The starting design is an antibody Fv directed at ThiS, a sulfur carrier protein from an unclassified Polaribacter. Its heavy chain lies across the target's strands and adjoining loops, while its light chain meets a short helix.

Starting design: VH: QVQLQQSGAELMNPGASVKISCKSTGYTFDGYLIEWVKQRPGHGLEWMGEILPAVGATNHNEKFKGKAIFTADASSNTAYMELSSLTSEDSAVYYCARTSNFDNPSIPYWGQGTLVTVSA VL: DVLMTQTPLSLPVSLGDQASISCRSSQTLLSIEGINALEWYLQKPGQSPKLLIYKGSERYSGVPDRVSGSGSGTDFTLKISRVEAEDLGVYYCFQHFTSTSTFGGGTKLEIK

Target: MMTIKVNNETQDISKNTTLQELVDFLKVKTNGIAIAINSNVVKRTDWSSKTLQQEDVVLIIKSTQGG

Modelled complex:
Amino acid sequence: MMTIKVNNETQDISKNTTLQELVDFLKVKTNGIAIAINSNVVKRTDWSSKTLQQEDVVLIIKSTQGG
Amino acid sequence: QVQLQQSGAELMNPGASVKISCKSTGYTFDGYLIEWVKQRPGHGLEWMGEILPAVGATNHNEKFKGKAIFTADASSNTAYMELSSLTSEDSAVYYCARTSNFDNPSIPYWGQGTLVTVSA
Amino acid sequence: DVLMTQTPLSLPVSLGDQASISCRSSQTLLSIEGINALEWYLQKPGQSPKLLIYKGSERYSGVPDRVSGSGSGTDFTLKISRVEAEDLGVYYCFQHFTSTSTFGGGTKLEIK
Repeated sequence: MMTIKVNNETQDISKNTTLQELVDFLKVKTNGIAIAINSNVVKRTDWSSKTLQQEDVVLIIKSTQGG
Repeated sequence: QVQLQQSGAELMNPGASVKISCKSTGYTFDGYLIEWVKQRPGHGLEWMGEILPAVGATNHNEKFKGKAIFTADASSNTAYMELSSLTSEDSAVYYCARTSNFDNPSIPYWGQGTLVTVSA
Repeated sequence: DVLMTQTPLSLPVSLGDQASISCRSSQTLLSIEGINALEWYLQKPGQSPKLLIYKGSERYSGVPDRVSGSGSGTDFTLKISRVEAEDLGVYYCFQHFTSTSTFGGGTKLEIK
């Protein structure tokens, strides 16, 4: 087990969890979102290859477009 | 209308730093990525990197790590790029641009470009 | 680093000709979801680039039917069926499949 933060809330996850697996577990609707880990943007095509680490700071940003 | 307005042309001495601004209007600033692109005279387009203004997260072309710093200020809807240790290789037009959406980040909206000239 | 190779470097044409521009990537740009992370841009002299094609083959709003994109994976083609003066300029392909995005070297479409 390891601990990360997702949008400032603590989340306990299994070791070797990918970003894609985290998104699936949290049941986040993925259209219109961007994800950053430790201040770096992770492109959607990289979610399945990005493995989370202990104390990673994950930010999930939903576009709420107007304009 | 979506609009990106860049700061004006800069004439710089070697070794100096310059900060280029990119002010956004007509959309929700935090909802998109901002791309930075370099074009030297007579050369093609070169992707420098990007910023997600909502949280300040970035990606860099490895070539520009240590050369370019990207920041954003949500209170003024402005993205910035700072270039350091200027040389003649940095003489170029620099574009900021906004992506379409997070799902398919094509680049439909471009600033007018900022010419930076580094004197010999 | 994904290398993007465009050919030809220069493409001289007469108005009304068909034009064809190739872009090849050093790795696949086709996502698991079946979407190509490949775009085409046109830059006219003294202007900012303009988006023409996204997802390898989808025309952006306002782009005329005579401009089309095709291909998938590593090989992509931009075609202009009847070149008009407004089509002249430098064409760039662009990939955003990896975190480090890459432009191709450009193809100049010009009057011979």

Binder residues carry the prefix H: or L: for the heavy or light chain, target residues carry none, and numbering is sequential along each chain. All structures here are predicted, and every effect on binding is a computed judgment of the modelled interface rather than a measurement.

H:L52, H:V55 and H:F102 cover a hydrophobic patch that includes A34, V41 and I61, and the backbone of H:T58 hydrogen-bonds to S39 and N40. Salt bridges join H:E50 to K43, and both H:D103 and L:E33 to R44. This design is the first baseline, the best so far against which a variant is compared.

## L:F97M

L:F97, in CDR-L3, rests against T45 of the helix and hydrogen-bonds to it through its backbone. What happens when methionine replaces the ring?

The variant ranks better and becomes the baseline. Both contacts with T45 persist, and L:E33 now also leans on R44. A flexible side chain may settle against the helix more easily.

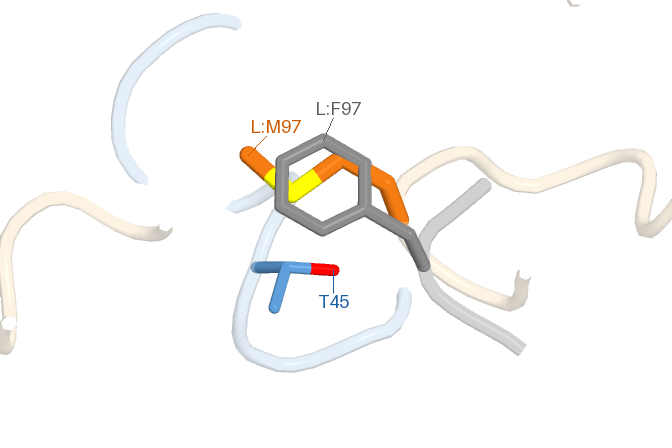
L:F97M beside T45, with the old side chain gray, the new one orange and the target blue. Only one of the repeated predictions is pictured each time, with dashes for its possible hydrogen bonds; the description keeps to bonds found in a majority of the models.

## L:T98G

Next door, L:T98 only grazes K43 and T45. How does the design respond to removing its side chain?

The modelled interface deteriorates. The glycine backbone hydrogen-bonds to T45, but L:M97 loses its own bond there. Glycine's extra freedom may loosen the loop.

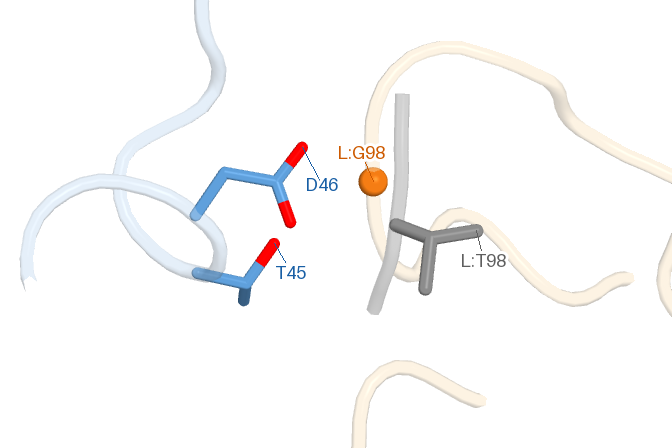
L:T98G with T45 and D46.

## H:G31Y

In the baseline, H:G31 of CDR-H1 has only faint contact with S63. What does a tyrosine do here?

The ranking stays about level, and the mutation is not kept. The ring lies against I61 and S63, while H:L52 loses contact with V41, so gain and loss may cancel.

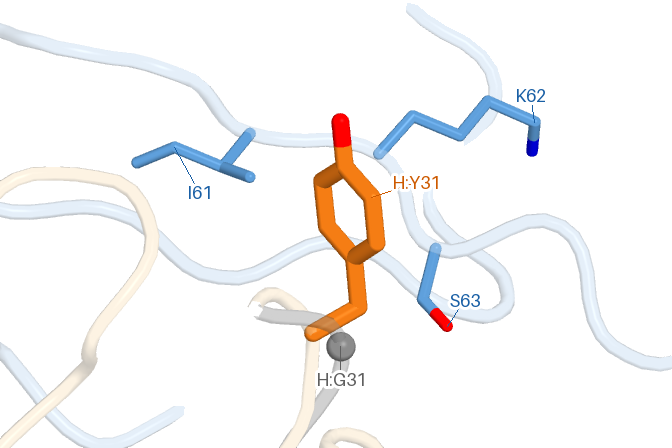
H:G31Y with I61, K62 and S63.

## H:F102W

H:F102, in CDR-H3, sits against G32, I33, A34 and S63. How does the larger tryptophan fare?

It ranks far worse. Tryptophan keeps I33 and A34 and reaches V41, but leaves G32 and S63, and neighbouring H:D103 comes away from N31. The site probably has too little room for this bulk.

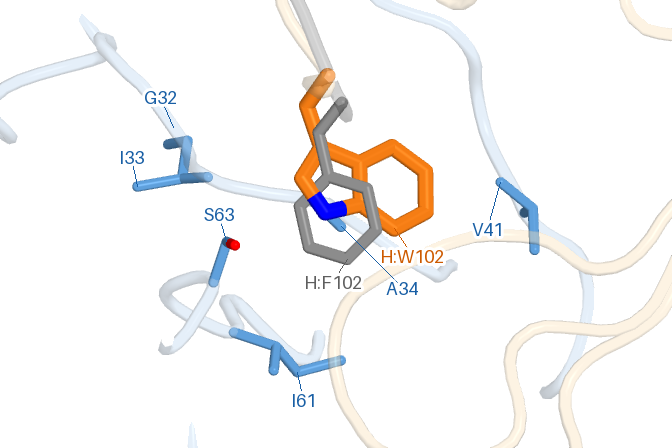
H:F102W with G32, I33, A34, V41 and S63.

## H:L33F

H:L33 lies against V41. What follows from exchanging it for an aromatic residue?

The modelled interface deteriorates sharply. Phenylalanine touches A34 as well as V41, but H:L52 loses V41, and H:A57 and H:T58 lose contacts with N40. The ring seems to crowd CDR-H2 out of position.

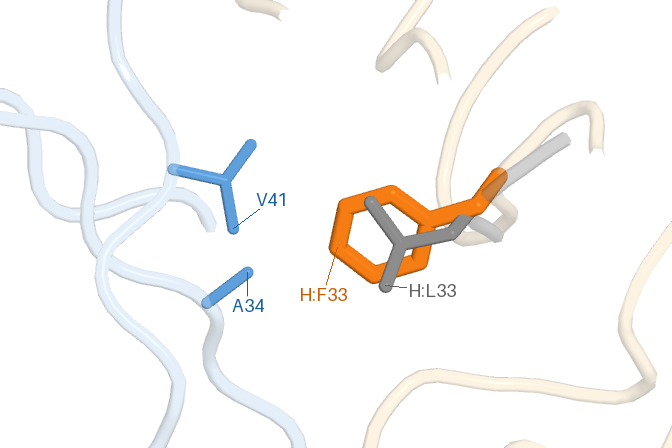
H:L33F with A34 and V41.

## H:G31L + H:V55I

H:G31 skims S63, and H:V55 in CDR-H2 touches L59 and I61. What comes of adding aliphatic bulk at both positions?

The modelled interface improves, and both mutations join L:F97M in the baseline. H:L31 spreads over I33, A34, I61, K62 and S63, while H:I55 keeps only I61. Nearby, H:D30 gains a hydrogen bond to S63, and H:F102 shifts from G32 and S63 toward V41. Leucine covering the hydrophobic strands is a plausible reason, although neither mutation is tested alone.

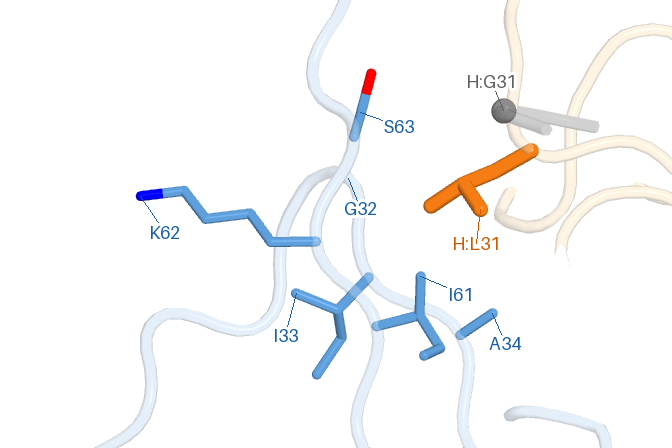
H:G31L with I33, A34, I61, K62 and S63.

## L:T98G on the new baseline

L:T98 now contacts D46, and its backbone hydrogen-bonds to K43. How does glycine behave in this setting?

Once more it ranks worse. Its backbone bonds to D46, but the hydrogen bonds from L:M97 to T45 and from H:D103 to G32 disappear. This supports the idea that threonine helps hold the loop's shape.

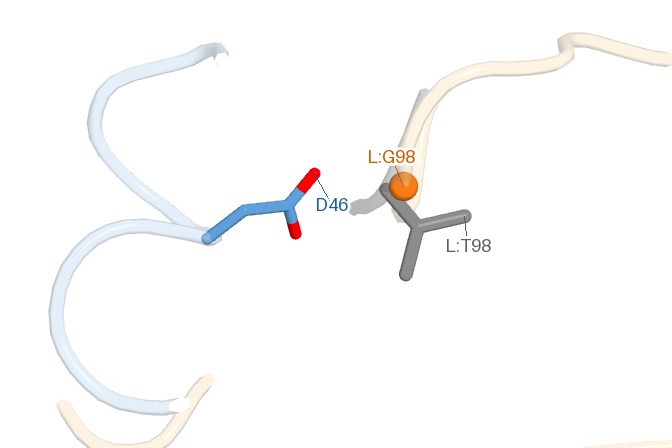
L:T98G with D46.

## H:L52Q

H:L52 makes a hydrophobic contact with V41. What is the effect of glutamine, similar in size but polar?

The variant ranks far worse. Its placement on the target is too uncertain for contacts to be read. A polar amide is probably a poor substitute for leucine against valine.

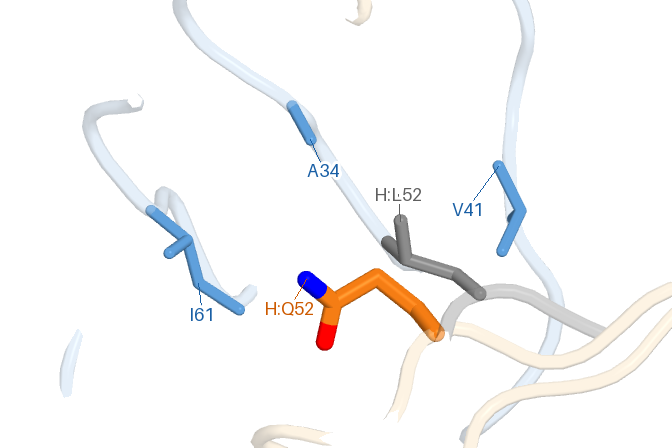
H:L52Q with A34, V41 and I61.

## H:T58I + L:T98G

H:T58 bonds through its backbone to S39 and N40, while L:T98 engages K43 and D46. What happens when isoleucine at the first accompanies glycine at the second?

This pair ranks far below the baseline. H:I58 keeps the backbone bonds and L:G98 bonds to D46, but the salt bridge from L:E33 to R44 and the bond from H:D103 to G32 are lost. Since glycine alone costs less, isoleucine probably adds to the harm, though its own contacts do not show how.

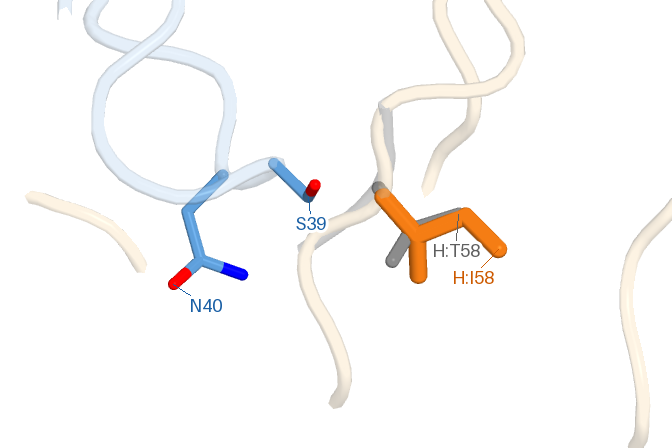
H:T58I with S39 and N40.

## H:L52M

Methionine is hydrophobic like leucine, but unbranched. How does it serve where H:L52 meets V41?

The modelled interface becomes much worse. Methionine reaches A34 as well as V41, yet H:L31 loses I33 and A34, and H:D30 loses its hydrogen bond to S63. Taken with the glutamine result, this suggests that the position depends on leucine's shape as well as its hydrophobicity.

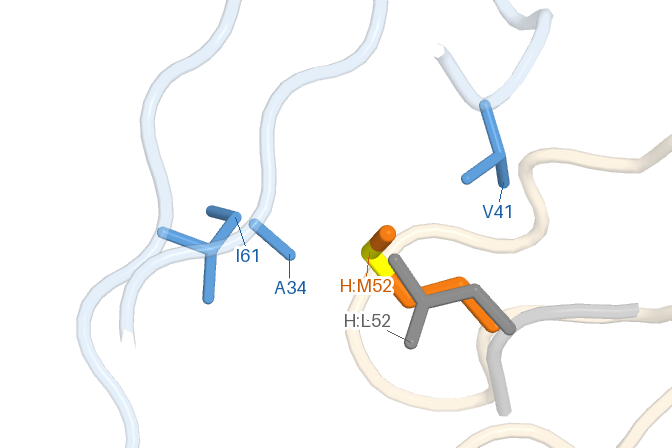
H:L52M with A34, V41 and I61.

## L:H96D

L:H96 brushes K43 and T45. What does a negative charge do so near the lysine?

The ranking falls steeply. Aspartate does form a salt bridge with K43, while L:I32 loses contact with S48 and L:T98 with D46. K43 already has a partner in H:E50, so another acid may add too little to repay the cost of burying it.

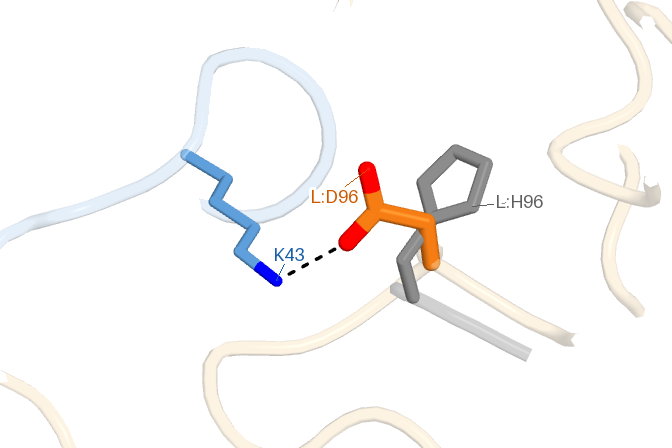
L:H96D with K43.

## H:L33I + L:T98R

H:L33 rests on V41, and L:T98 contacts K43 and D46. How do a differently branched side chain at one and a long, basic one at the other work together?

They rank far worse. Isoleucine scarcely reaches V41, and arginine touches D46 without forming a salt bridge, while the backbone bond to K43 is gone. Either mutation, or both, could be responsible.

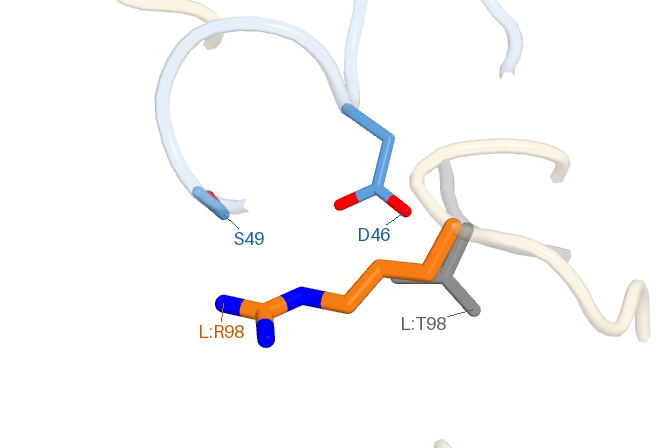
L:T98R with D46 and S49.

## L:M97Y

L:M97 holds T45 through both side chain and backbone. Where does tyrosine leave the design?

It ranks worse. The T45 contacts survive and L:S99 gains a hydrogen bond to D46, but L:S31 and L:I32 part from T45 and S48. Both aromatic residues tried here trail methionine, perhaps because a rigid ring fits less well beside the helix.

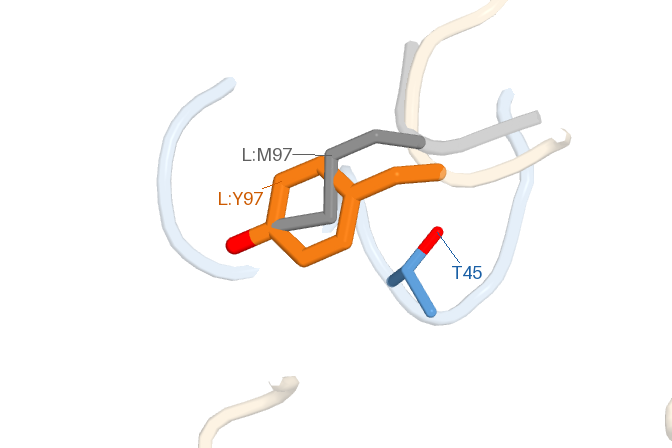
L:M97Y with T45.

## L:E33R

L:E33, in CDR-L1, forms a salt bridge with R44. What does reversing its charge do?

The modelled interface deteriorates. The new arginine still lies against R44, so like charges now sit close together, and L:T98 loses D46. Repulsion in place of attraction is the likely cause.

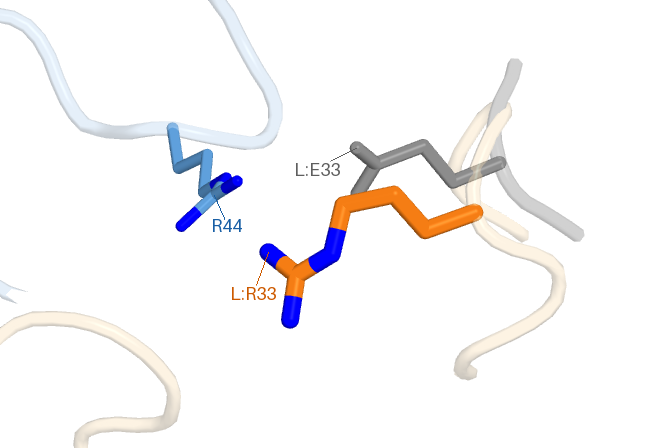
L:E33R with R44.

## H:A57I

H:A57 sits against S39 in a target loop. How does a larger hydrophobic side chain do there?

It ranks far worse, and no reliable arrangement of the complex emerges. There are no contacts to explain this, but isoleucine may be too large where the backbones of binder and target approach each other.

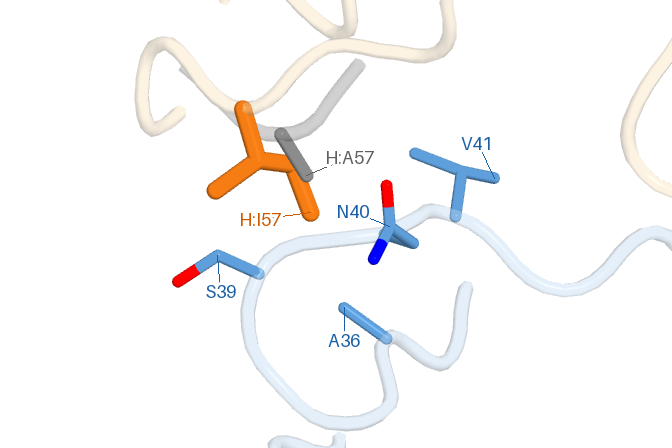
H:A57I with A36, S39, N40 and V41.

## H:D30S + L:H96E

H:D30 hydrogen-bonds to S63 and T64, while L:H96 lightly touches K43 and T45. What results from removing an acid at one site and adding one at the other?

The modelled interface deteriorates greatly. Serine makes no lasting contact, and adjacent H:L31 loses I33, A34 and I61. Glutamate forms a salt bridge with K43 and a backbone bond to T45. A loosened CDR-H1 and an unfavorable extra acid may both contribute, but their effects cannot be separated.

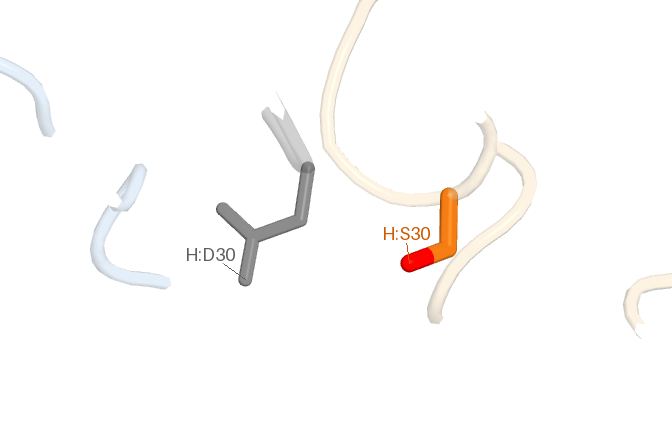
H:D30S, with the old binder laid onto the new pose and no target residue near enough to draw.

## H:D30Y + L:S31A

H:D30 bonds to S63 and T64, and L:S31 touches T45. What if they become tyrosine and alanine?

The variant ranks far worse. Tyrosine only grazes S63. Alanine keeps T45, but L:E33 loses its salt bridge to R44, and L:T98 its contacts with K43 and D46. Losing the aspartate's hydrogen bonds is a plausible cause, though alanine may share the blame.

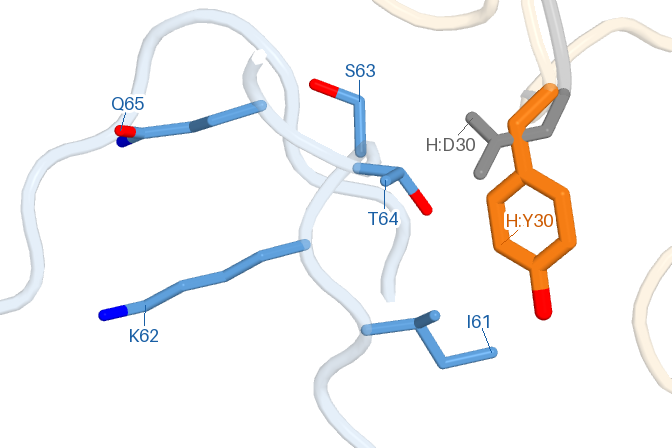
H:D30Y with K62, S63, T64 and Q65.

## H:F102V

In the current baseline, H:F102 contacts A34 and V41. How does the smaller valine compare?

It ranks better and is carried forward. Valine keeps A34 and exchanges V41 for G32, while H:L31 gives up A34. As the tryptophan result also suggests, a compact side chain probably fits this surface with less strain.

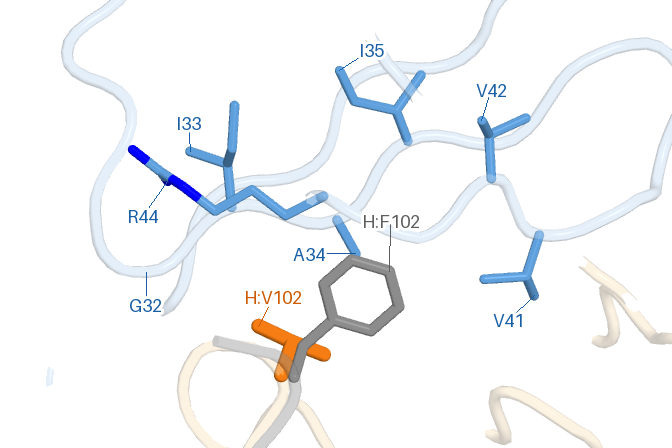
H:F102V with G32, I33, A34 and V41.

## What ThiS wants from a binder

The best design overall carries H:G31L + H:V55I + H:F102V + L:F97M. It ranks far better than the start, and its interface is predicted with confidence.

Final design: VH: QVQLQQSGAELMNPGASVKISCKSTGYTFDLYLIEWVKQRPGHGLEWMGEILPAIGATNHNEKFKGKAIFTADASSNTAYMELSSLTSEDSAVYYCARTSNVDNPSIPYWGQGTLVTVSA VL: DVLMTQTPLSLPVSLGDQASISCRSSQTLLSIEGINALEWYLQKPGQSPKLLIYKGSERYSGVPDRVSGSGSGTDFTLKISRVEAEDLGVYYCFQHMTSTSTFGGGTKLEIK

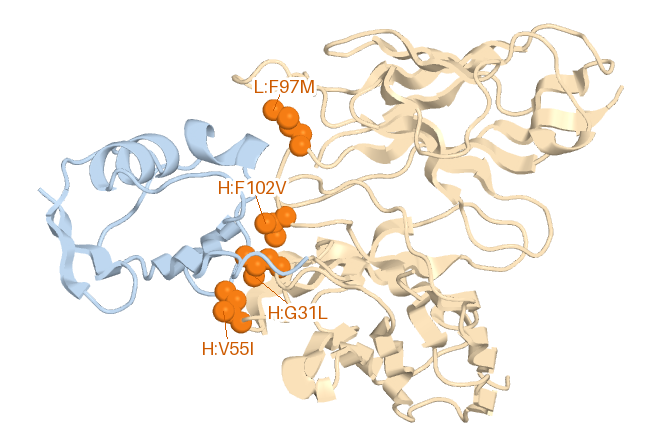
The whole final complex, with the target pale blue, the binder pale orange and the side chains that differ from the start as orange spheres.

Over the hydrophobic patch of I33, A34, V41 and I61, the predictions favor aliphatic side chains of closely matched size: H:L33 and H:L52 against V41, a compact H:V102 against G32 and A34, and H:L31 with H:I55, supported only as a pair, against I61. Beside the patch they favor a small H:A57, next to the backbone hydrogen bonds that H:T58 makes along S39 to V41.

Around the polar rim, they favor keeping the acids H:E50 and L:E33 opposite K43 and R44, and probably H:D30 at S63 and T64, although of these only L:E33 is mutated alone. At the helix they prefer flexible L:M97 to an aromatic ring, and L:T98 to glycine.

The predictions argue against larger side chains at H:33, H:57 and H:102, glutamine or methionine at H:52, a positive charge facing R44, and an added acid at L:96. A new contact or salt bridge is a poor guide by itself, because several variants gain one while other residues lose theirs, and the modelled interface ends up worse.